Designing a nanobody against a bacterial RelE/StbE family toxin

The starting design is a nanobody that lies against a mostly helical face of the target, a type II toxin-antitoxin mRNA interferase of the RelE/StbE family. All structures and binding effects here are predicted, not measured, and may be mistaken.

Target sequence: MSLRWTRTALADLDAIFAAIAQDRPRAAERVIMALLSLGGGLLRHPRQGRPGRLHQTRELAAPRLPYVIVYALSPSLIDVETDVTILRVVHGAMRWPPEVPPQ

Starting nanobody: EVQLVESGGGLVQPGGSLRLSCAASGSFSIIVYKAWYRQAPGKGRELVAGIFIRGTTYYADSVKGRFTISRDNAKNTLYLQMNSLRPEDTAVYYCAFLELLDTDEGAKLYWGQGTLVTVSS

Predicted starting complex, target first:
Amino acid sequence: MSLRWTRTALADLDAIFAAIAQDRPRAAERVIMALLSLGGGLLRHPRQGRPGRLHQTRELAAPRLPYVIVYALSPSLIDVETDVTILRVVHGAMRWPPEVPPQ
Amino acid sequence: EVQLVESGGGLVQPGGSLRLSCAASGSFSIIVYKAWYRQAPGKGRELVAGIFIRGTTYYADSVKGRFTISRDNAKNTLYLQMNSLRPEDTAVYYCAFLELLDTDEGAKLYWGQGTLVTVSS
Repeated sequence: MSLRWTRTALADLDAIFAAIAQDRPRAAERVIMALLSLGGGLLRHPRQGRPGRLHQTRELAAPRLPYVIVYALSPSLIDVETDVTILRVVHGAMRWPPEVPPQ
Repeated sequence: EVQLVESGGGLVQPGGSLRLSCAASGSFSIIVYKAWYRQAPGKGRELVAGIFIRGTTYYADSVKGRFTISRDNAKNTLYLQMNSLRPEDTAVYYCAFLELLDTDEGAKLYWGQGTLVTVSS
């Protein structure tokens, strides 16, 4: 079993940090640490999230934070283990899946 | 395991400049966040500047416009350019790296041992 964060998921963390750190830099650090730790917990309990709104994804809401980890499970081709890929970290009020914005 | 070593501290007059370096060595995976902290005598450790994996930077209000954080990923080195130094910038400066872990801990924060900056006439 492995855990991977996509480049897009890491960019989501970057945006979350930037949004909070303007006024509350210590809180921004704590939020990022909490989200990384929550993602790590998927190694122990990969199915703890709910079936996601996007097909073949799952969603794990962060306790006491307005964020949701969107992830996918896939079977390993070599062994019986399940691989976890964290695809996004989105704000709970955000429309998800995202709409295509007007040009 | 990540080992961090700061350098570039010293004694400087008010209005002067220093450039701090933090060299990272050892075996590690992805580093998602790099930062400089400082601790003045009798005070808590405070965040000075940070840079996230995609290059977004943060600066404490007390150093905005005077300090610049930068990195050289090829050399695994973090920098802090400190200009227009003031006596209140006197502190031990620490670098910190946040490693993304493939464990249920999720991440680990590593600290250097610190480099002293003294700003005095």

Residues are numbered sequentially along each chain, not by an antibody scheme. The binder's Y33 (CDR1), F52 and Y58 (CDR2) gather around target F17. Binder Y33 and framework Y37 hydrogen-bond to target E29, while T56 and the backbone of R54 do so to target D14. In CDR3, L98, L100 and A107 cover target M33, W5 and L36, and D104 forms a salt bridge with target R44.

Each variant is compared with the reference, the best design so far, initially this one.

How does T103L, in CDR3, look for binding? Result: very poor, with a large predicted loss. The threonine only grazes target G40 and L43, and with leucine the binder cannot be placed reliably. A longer, purely hydrophobic side chain may not suit this turn of the loop, but there are no trustworthy contacts to check.

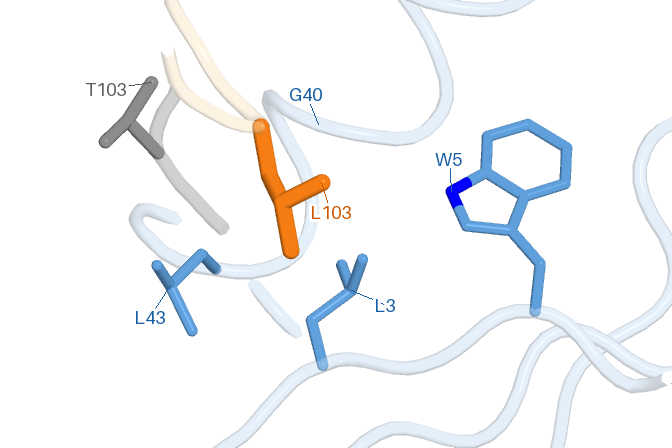
T103L is shown near target L3, W5, G40 and L43, with the old side chain gray, the new one orange and target residues blue. Here and below, any dashes link polar atoms that lie close in one sampled model; the discussion ignores those that don't recur across predictions.

Is the nanobody a worse binder than the reference after L100F, also in CDR3? Result: yes, it is predicted to bind far worse. Leucine rests against target W5, whereas phenylalanine leaves the binding arrangement uncertain. Pairing two aromatics sounds attractive, but the rigid ring may not fit here.

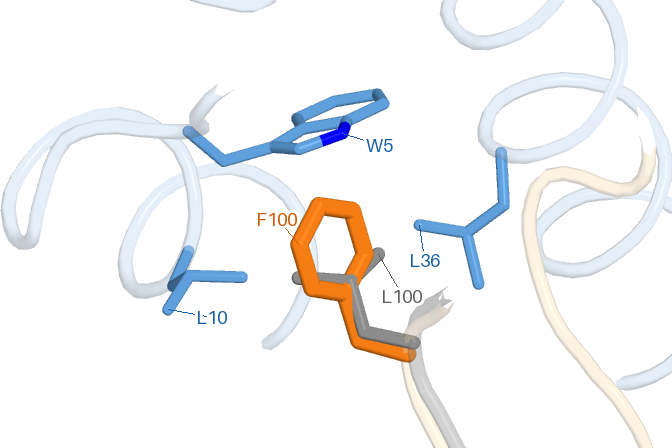
L100F is shown with target W5, L10 and L36.

Can you tell whether the neighboring L101F improves affinity? Result: no, predicted affinity drops. Leucine brushes target L3, and phenylalanine finds no lasting contact. Binder R45 gains a backbone hydrogen bond to target R26, but F52 loses target L13 and R54 loses its backbone bond to target D14, suggesting an unhelpful shift of the whole binder.

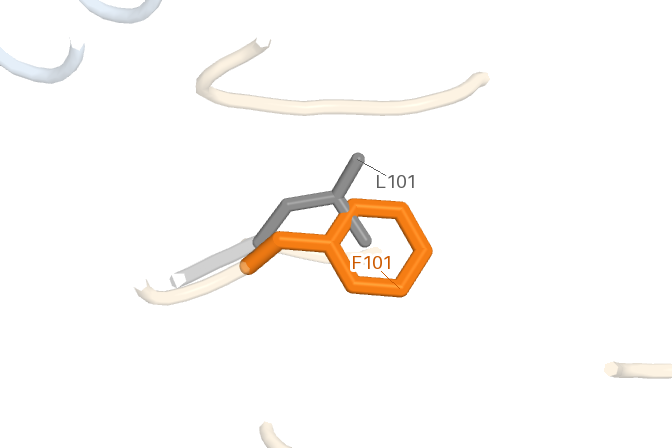
L101F is shown, with no target residue near enough to draw.

If you tried V32I in CDR1, what would you anticipate? Result: essentially no change in predicted binding. Valine lightly touches target L10 and L36. Isoleucine sits more firmly on L36, but binder R54's backbone bond to target D14 disappears, and the two effects may cancel. Valine stays.

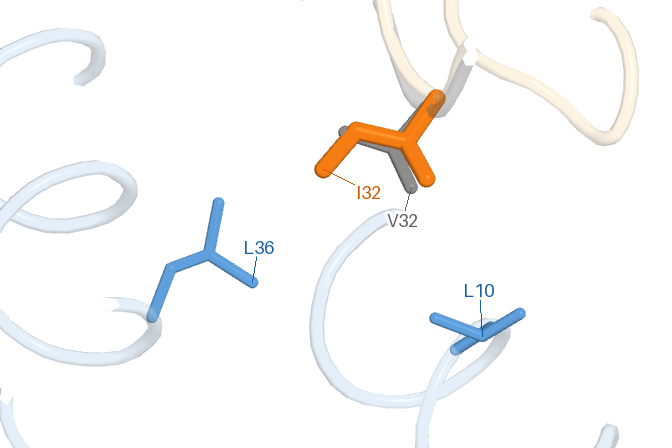
V32I is shown with target L10 and L36.

How does G106A, in CDR3, look? Result: poor, as modelled binding deteriorates. Glycine skims target L36, S37 and G40. Alanine presses on L36, and binder R45 gains a backbone bond to target R26, so these contacts do not explain the loss. The loop may need glycine's flexibility or its close approach to the helix.

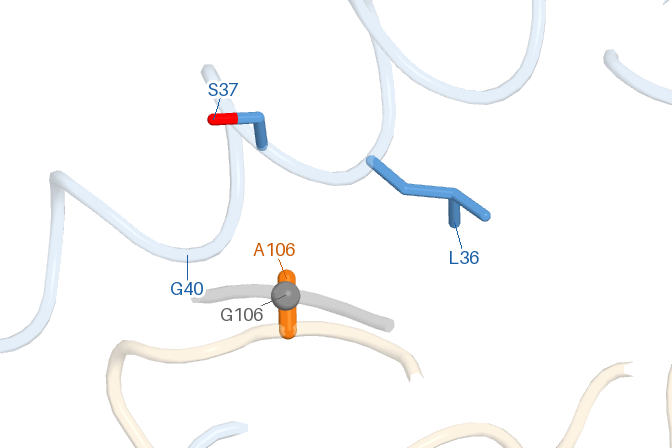
G106A is shown with target L36, S37 and G40.

Is the nanobody a worse binder after D104P, in CDR3? Result: no, it is predicted to bind better. Proline gives up the salt bridge but keeps contact with target R44 and adds target L43. An exposed charge pair often earns little against water, and nonpolar contact may be worth more here. Proline could also steady the loop. This variant becomes the reference.

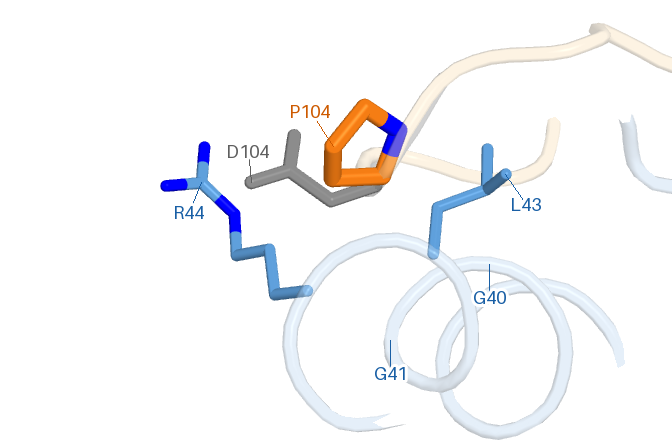
D104P is shown with target G40, G41, L43 and R44.

Does D102S, in the same loop, improve affinity? Result: no, predicted affinity is steady. Aspartate touches target S2 and hydrogen-bonds to the backbone of target L3, while serine only grazes L3 and L43. That bond appears dispensable, but with no gain the reference stands.

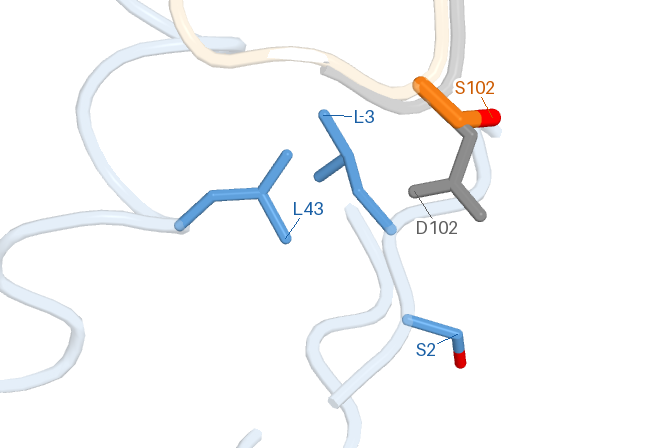
D102S is shown with target S2, L3 and L43.

What would you anticipate from G106F, in CDR3? Result: a steep predicted decline. Glycine lies lightly against target L36 and G40, and phenylalanine yields no dependable model of the complex. Since alanine also hurt, the likely lesson is that this position tolerates side chains poorly.

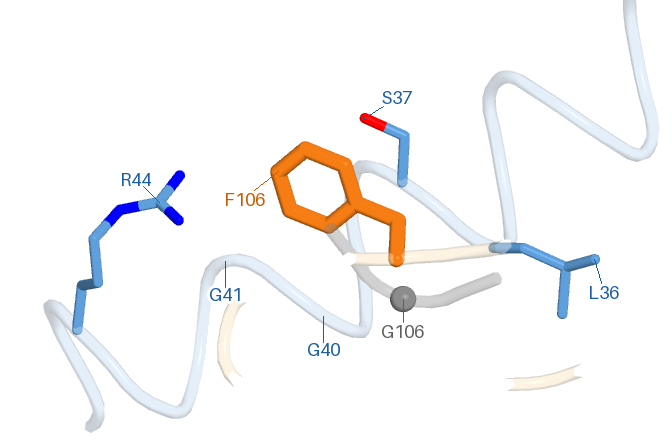
G106F is shown with target L36, S37, G40, G41 and R44.

How does L100F look now that the loop carries P104? Result: very poor again, with predicted binding far weaker. Leucine's contact with target W5 once more gives way to an uncertain placement, so the proline does not rescue the ring.

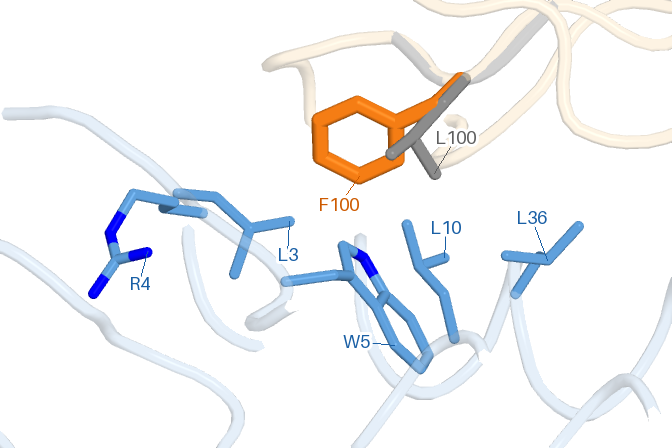
L100F is shown with target L3, R4, W5, L10 and L36.

Is the nanobody a worse binder after L98F, near the start of CDR3? Result: yes, much worse in the prediction. Leucine spans target M33 and L36. Phenylalanine keeps M33 but trades L36 for target E29, probably a poor exchange of a hydrophobic partner for a charged one.

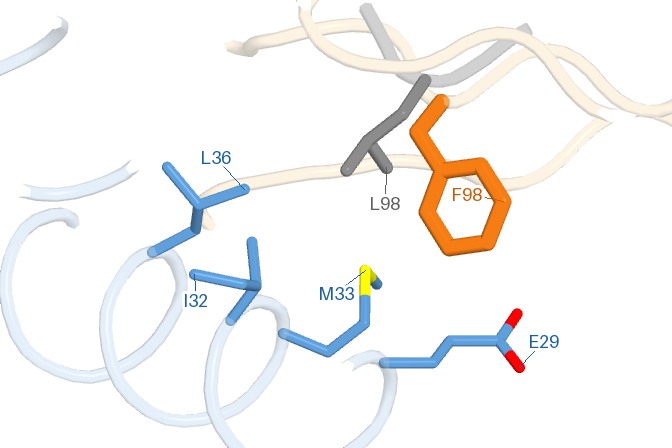
L98F is shown with target E29, I32, M33 and L36.

Does reversing a CDR3 charge with D102K improve affinity? Result: no, computed affinity holds level. Like serine, lysine loses target S2 and the bond to the L3 backbone, retaining only faint contact with target L3 and L43. Charge seems to matter little here.

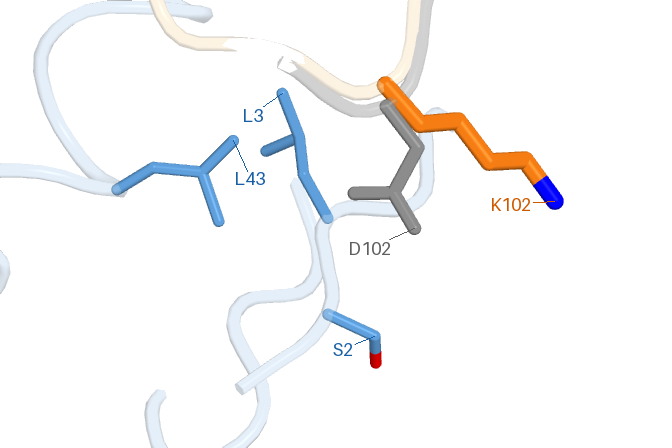
D102K is shown with target S2, L3 and L43.

What would you expect from D102N? Result: about the same predicted binding. Asparagine keeps the hydrogen bond to target L3's backbone and leans on L3 instead of S2. Keeping or losing this bond makes no evident difference, and aspartate remains.

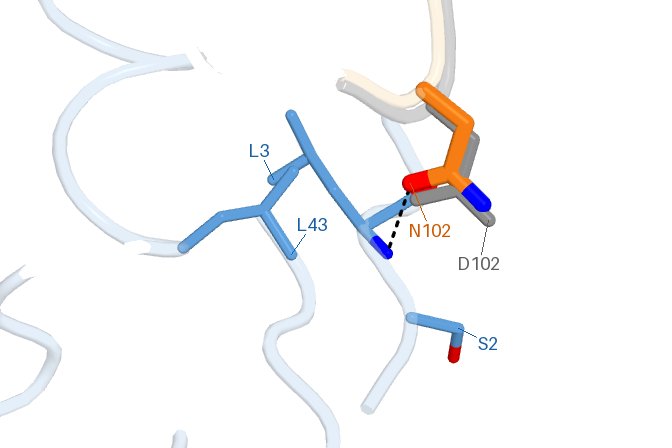
D102N is shown with target S2, L3 and L43.

How does F52H, in CDR2, look for binding? Result: unfavorable, with predicted binding weaker. Phenylalanine contacts target L13, D14, F17 and I32. Histidine loses I32 and adds a hydrogen bond to D14, while binder R54 and T56 gain contact with target D14 and A18. Burying a polar ring among mostly hydrophobic residues may cost more than these gains repay.

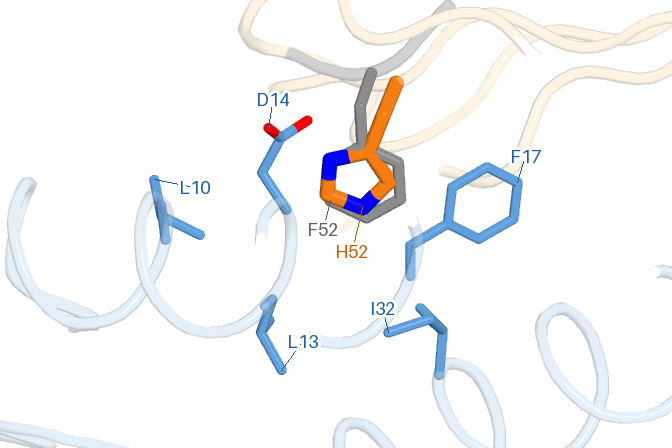
F52H is shown with target L10, L13, D14, F17 and I32.

Is the nanobody a worse binder after L100V, in CDR3? Result: no, it is predicted to bind about the same. The contact moves from target W5 to L36, and binder I30, T56 and D102 pick up target L10, A18 and L3, respectively. The site seems to accept a smaller aliphatic side chain, though not phenylalanine. Leucine is kept.

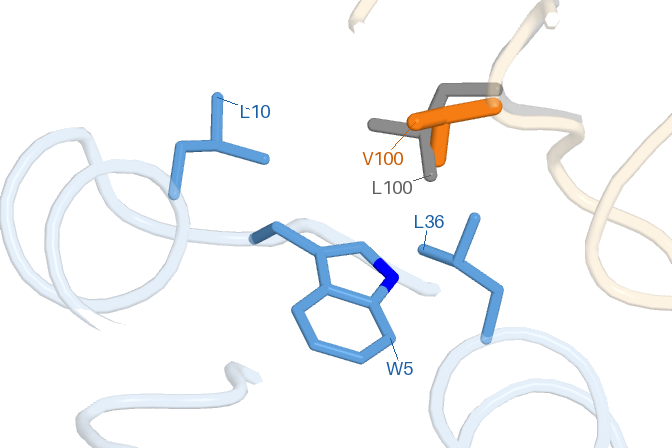
L100V is shown with target W5, L10 and L36.

Does F52I, in CDR2, improve affinity? Result: yes, predicted affinity rises. Isoleucine keeps target D14 and F17, gives up L13 and I32, and reaches A18. Binder V32, Y33 and R54 gain contact with target L36, E29 and D14, respectively, although T56 loses its hydrogen bond to D14. Histidine also lost I32 yet fared worse, which suggests that being both compact and nonpolar helps the binder settle. The reference now carries D104P + F52I.

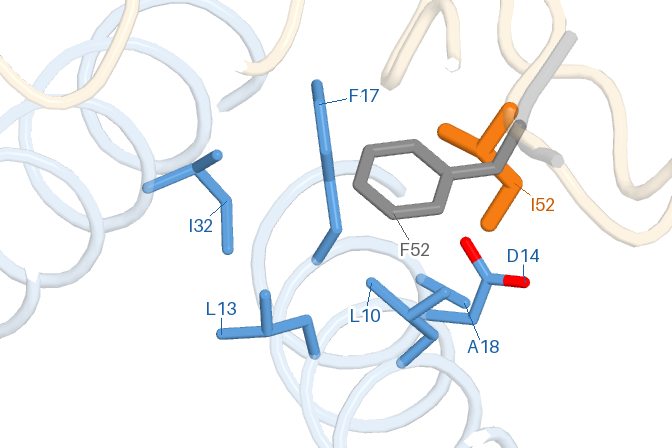
F52I is shown with target L10, L13, D14, F17, A18 and I32.

What would you anticipate from I53R, next door in CDR2? Result: a predicted improvement. Isoleucine hardly reaches target D14, whereas arginine lies along L10 and D14 and forms a salt bridge with the latter. Binder T56 and L100 gain contact with target A18 and L36, while R54 loses its backbone bond to D14. Arginine plausibly suits this spot because its long stem meets the leucine and its charged tip meets the acid. The substitution joins the reference.

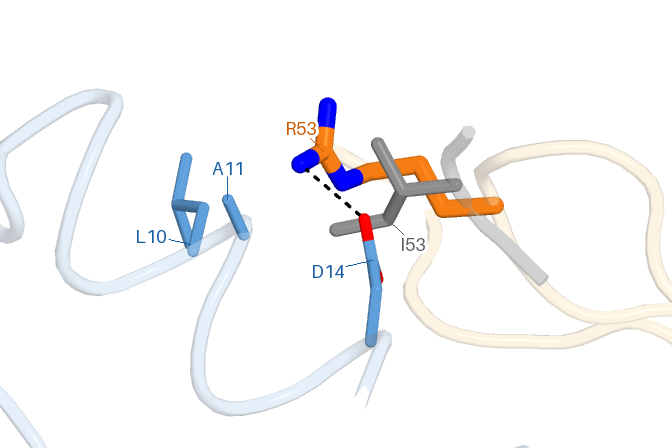
I53R is shown with target L10, A11 and D14.

How does P104F, in CDR3, look? Result: unremarkable, with predicted binding unchanged. Phenylalanine keeps target R44 but loses L43. Binder D102 also loses contact with target L3, and E105 its salt bridge with R44. The broad ring against the arginine may offset these losses, and it shows that proline's rigidity is not essential. Proline stays.

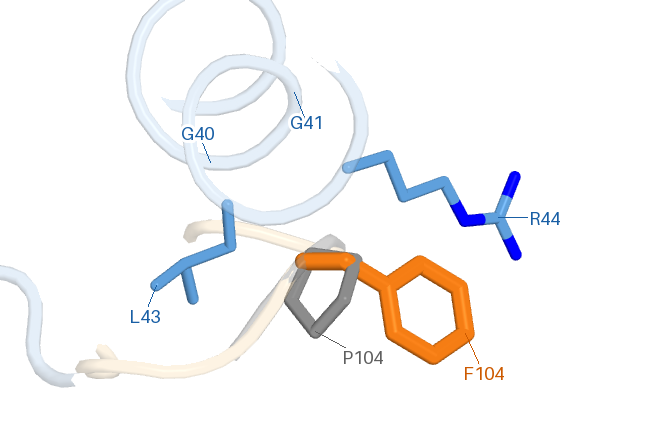
P104F is shown with target G40, G41, L43 and R44.

The best design overall is F52I + I53R + D104P, which has a confidently modelled interface and is predicted to bind far better than the start.

Final nanobody: EVQLVESGGGLVQPGGSLRLSCAASGSFSIIVYKAWYRQAPGKGRELVAGIIRRGTTYYADSVKGRFTISRDNAKNTLYLQMNSLRPEDTAVYYCAFLELLDTPEGAKLYWGQGTLVTVSS

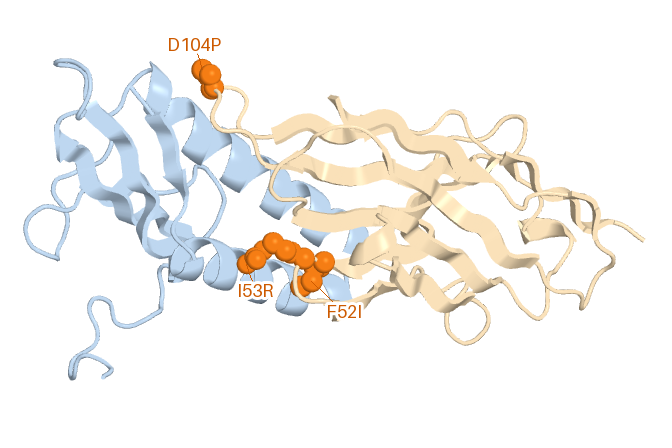
The final complex is shown with the target pale blue, the binder pale orange and the side chains that differ from the start as orange spheres.

For this target, the predictions favor nonpolar cover over its hydrophobic patches and matching polar groups at its charges. Binder Y33, I52 and Y58 surround target F17, with isoleucine preferred at 52 over phenylalanine or histidine. R53 and R54 both form salt bridges with target D14, and Y37 and Y58 hydrogen-bond to target E29, though of these four only position 53 was varied.

In CDR3, the predictions favor leucine at 98 against target M33, leucine or valine at 100 by target W5 and L36, and glycine at 106. Proline or phenylalanine suits position 104 beside target R44, while 102 accepts every polar residue tried. They argue against phenylalanine at 98, 100, 101 or 106, even alanine at 106, leucine at 103 and a polar ring at 52.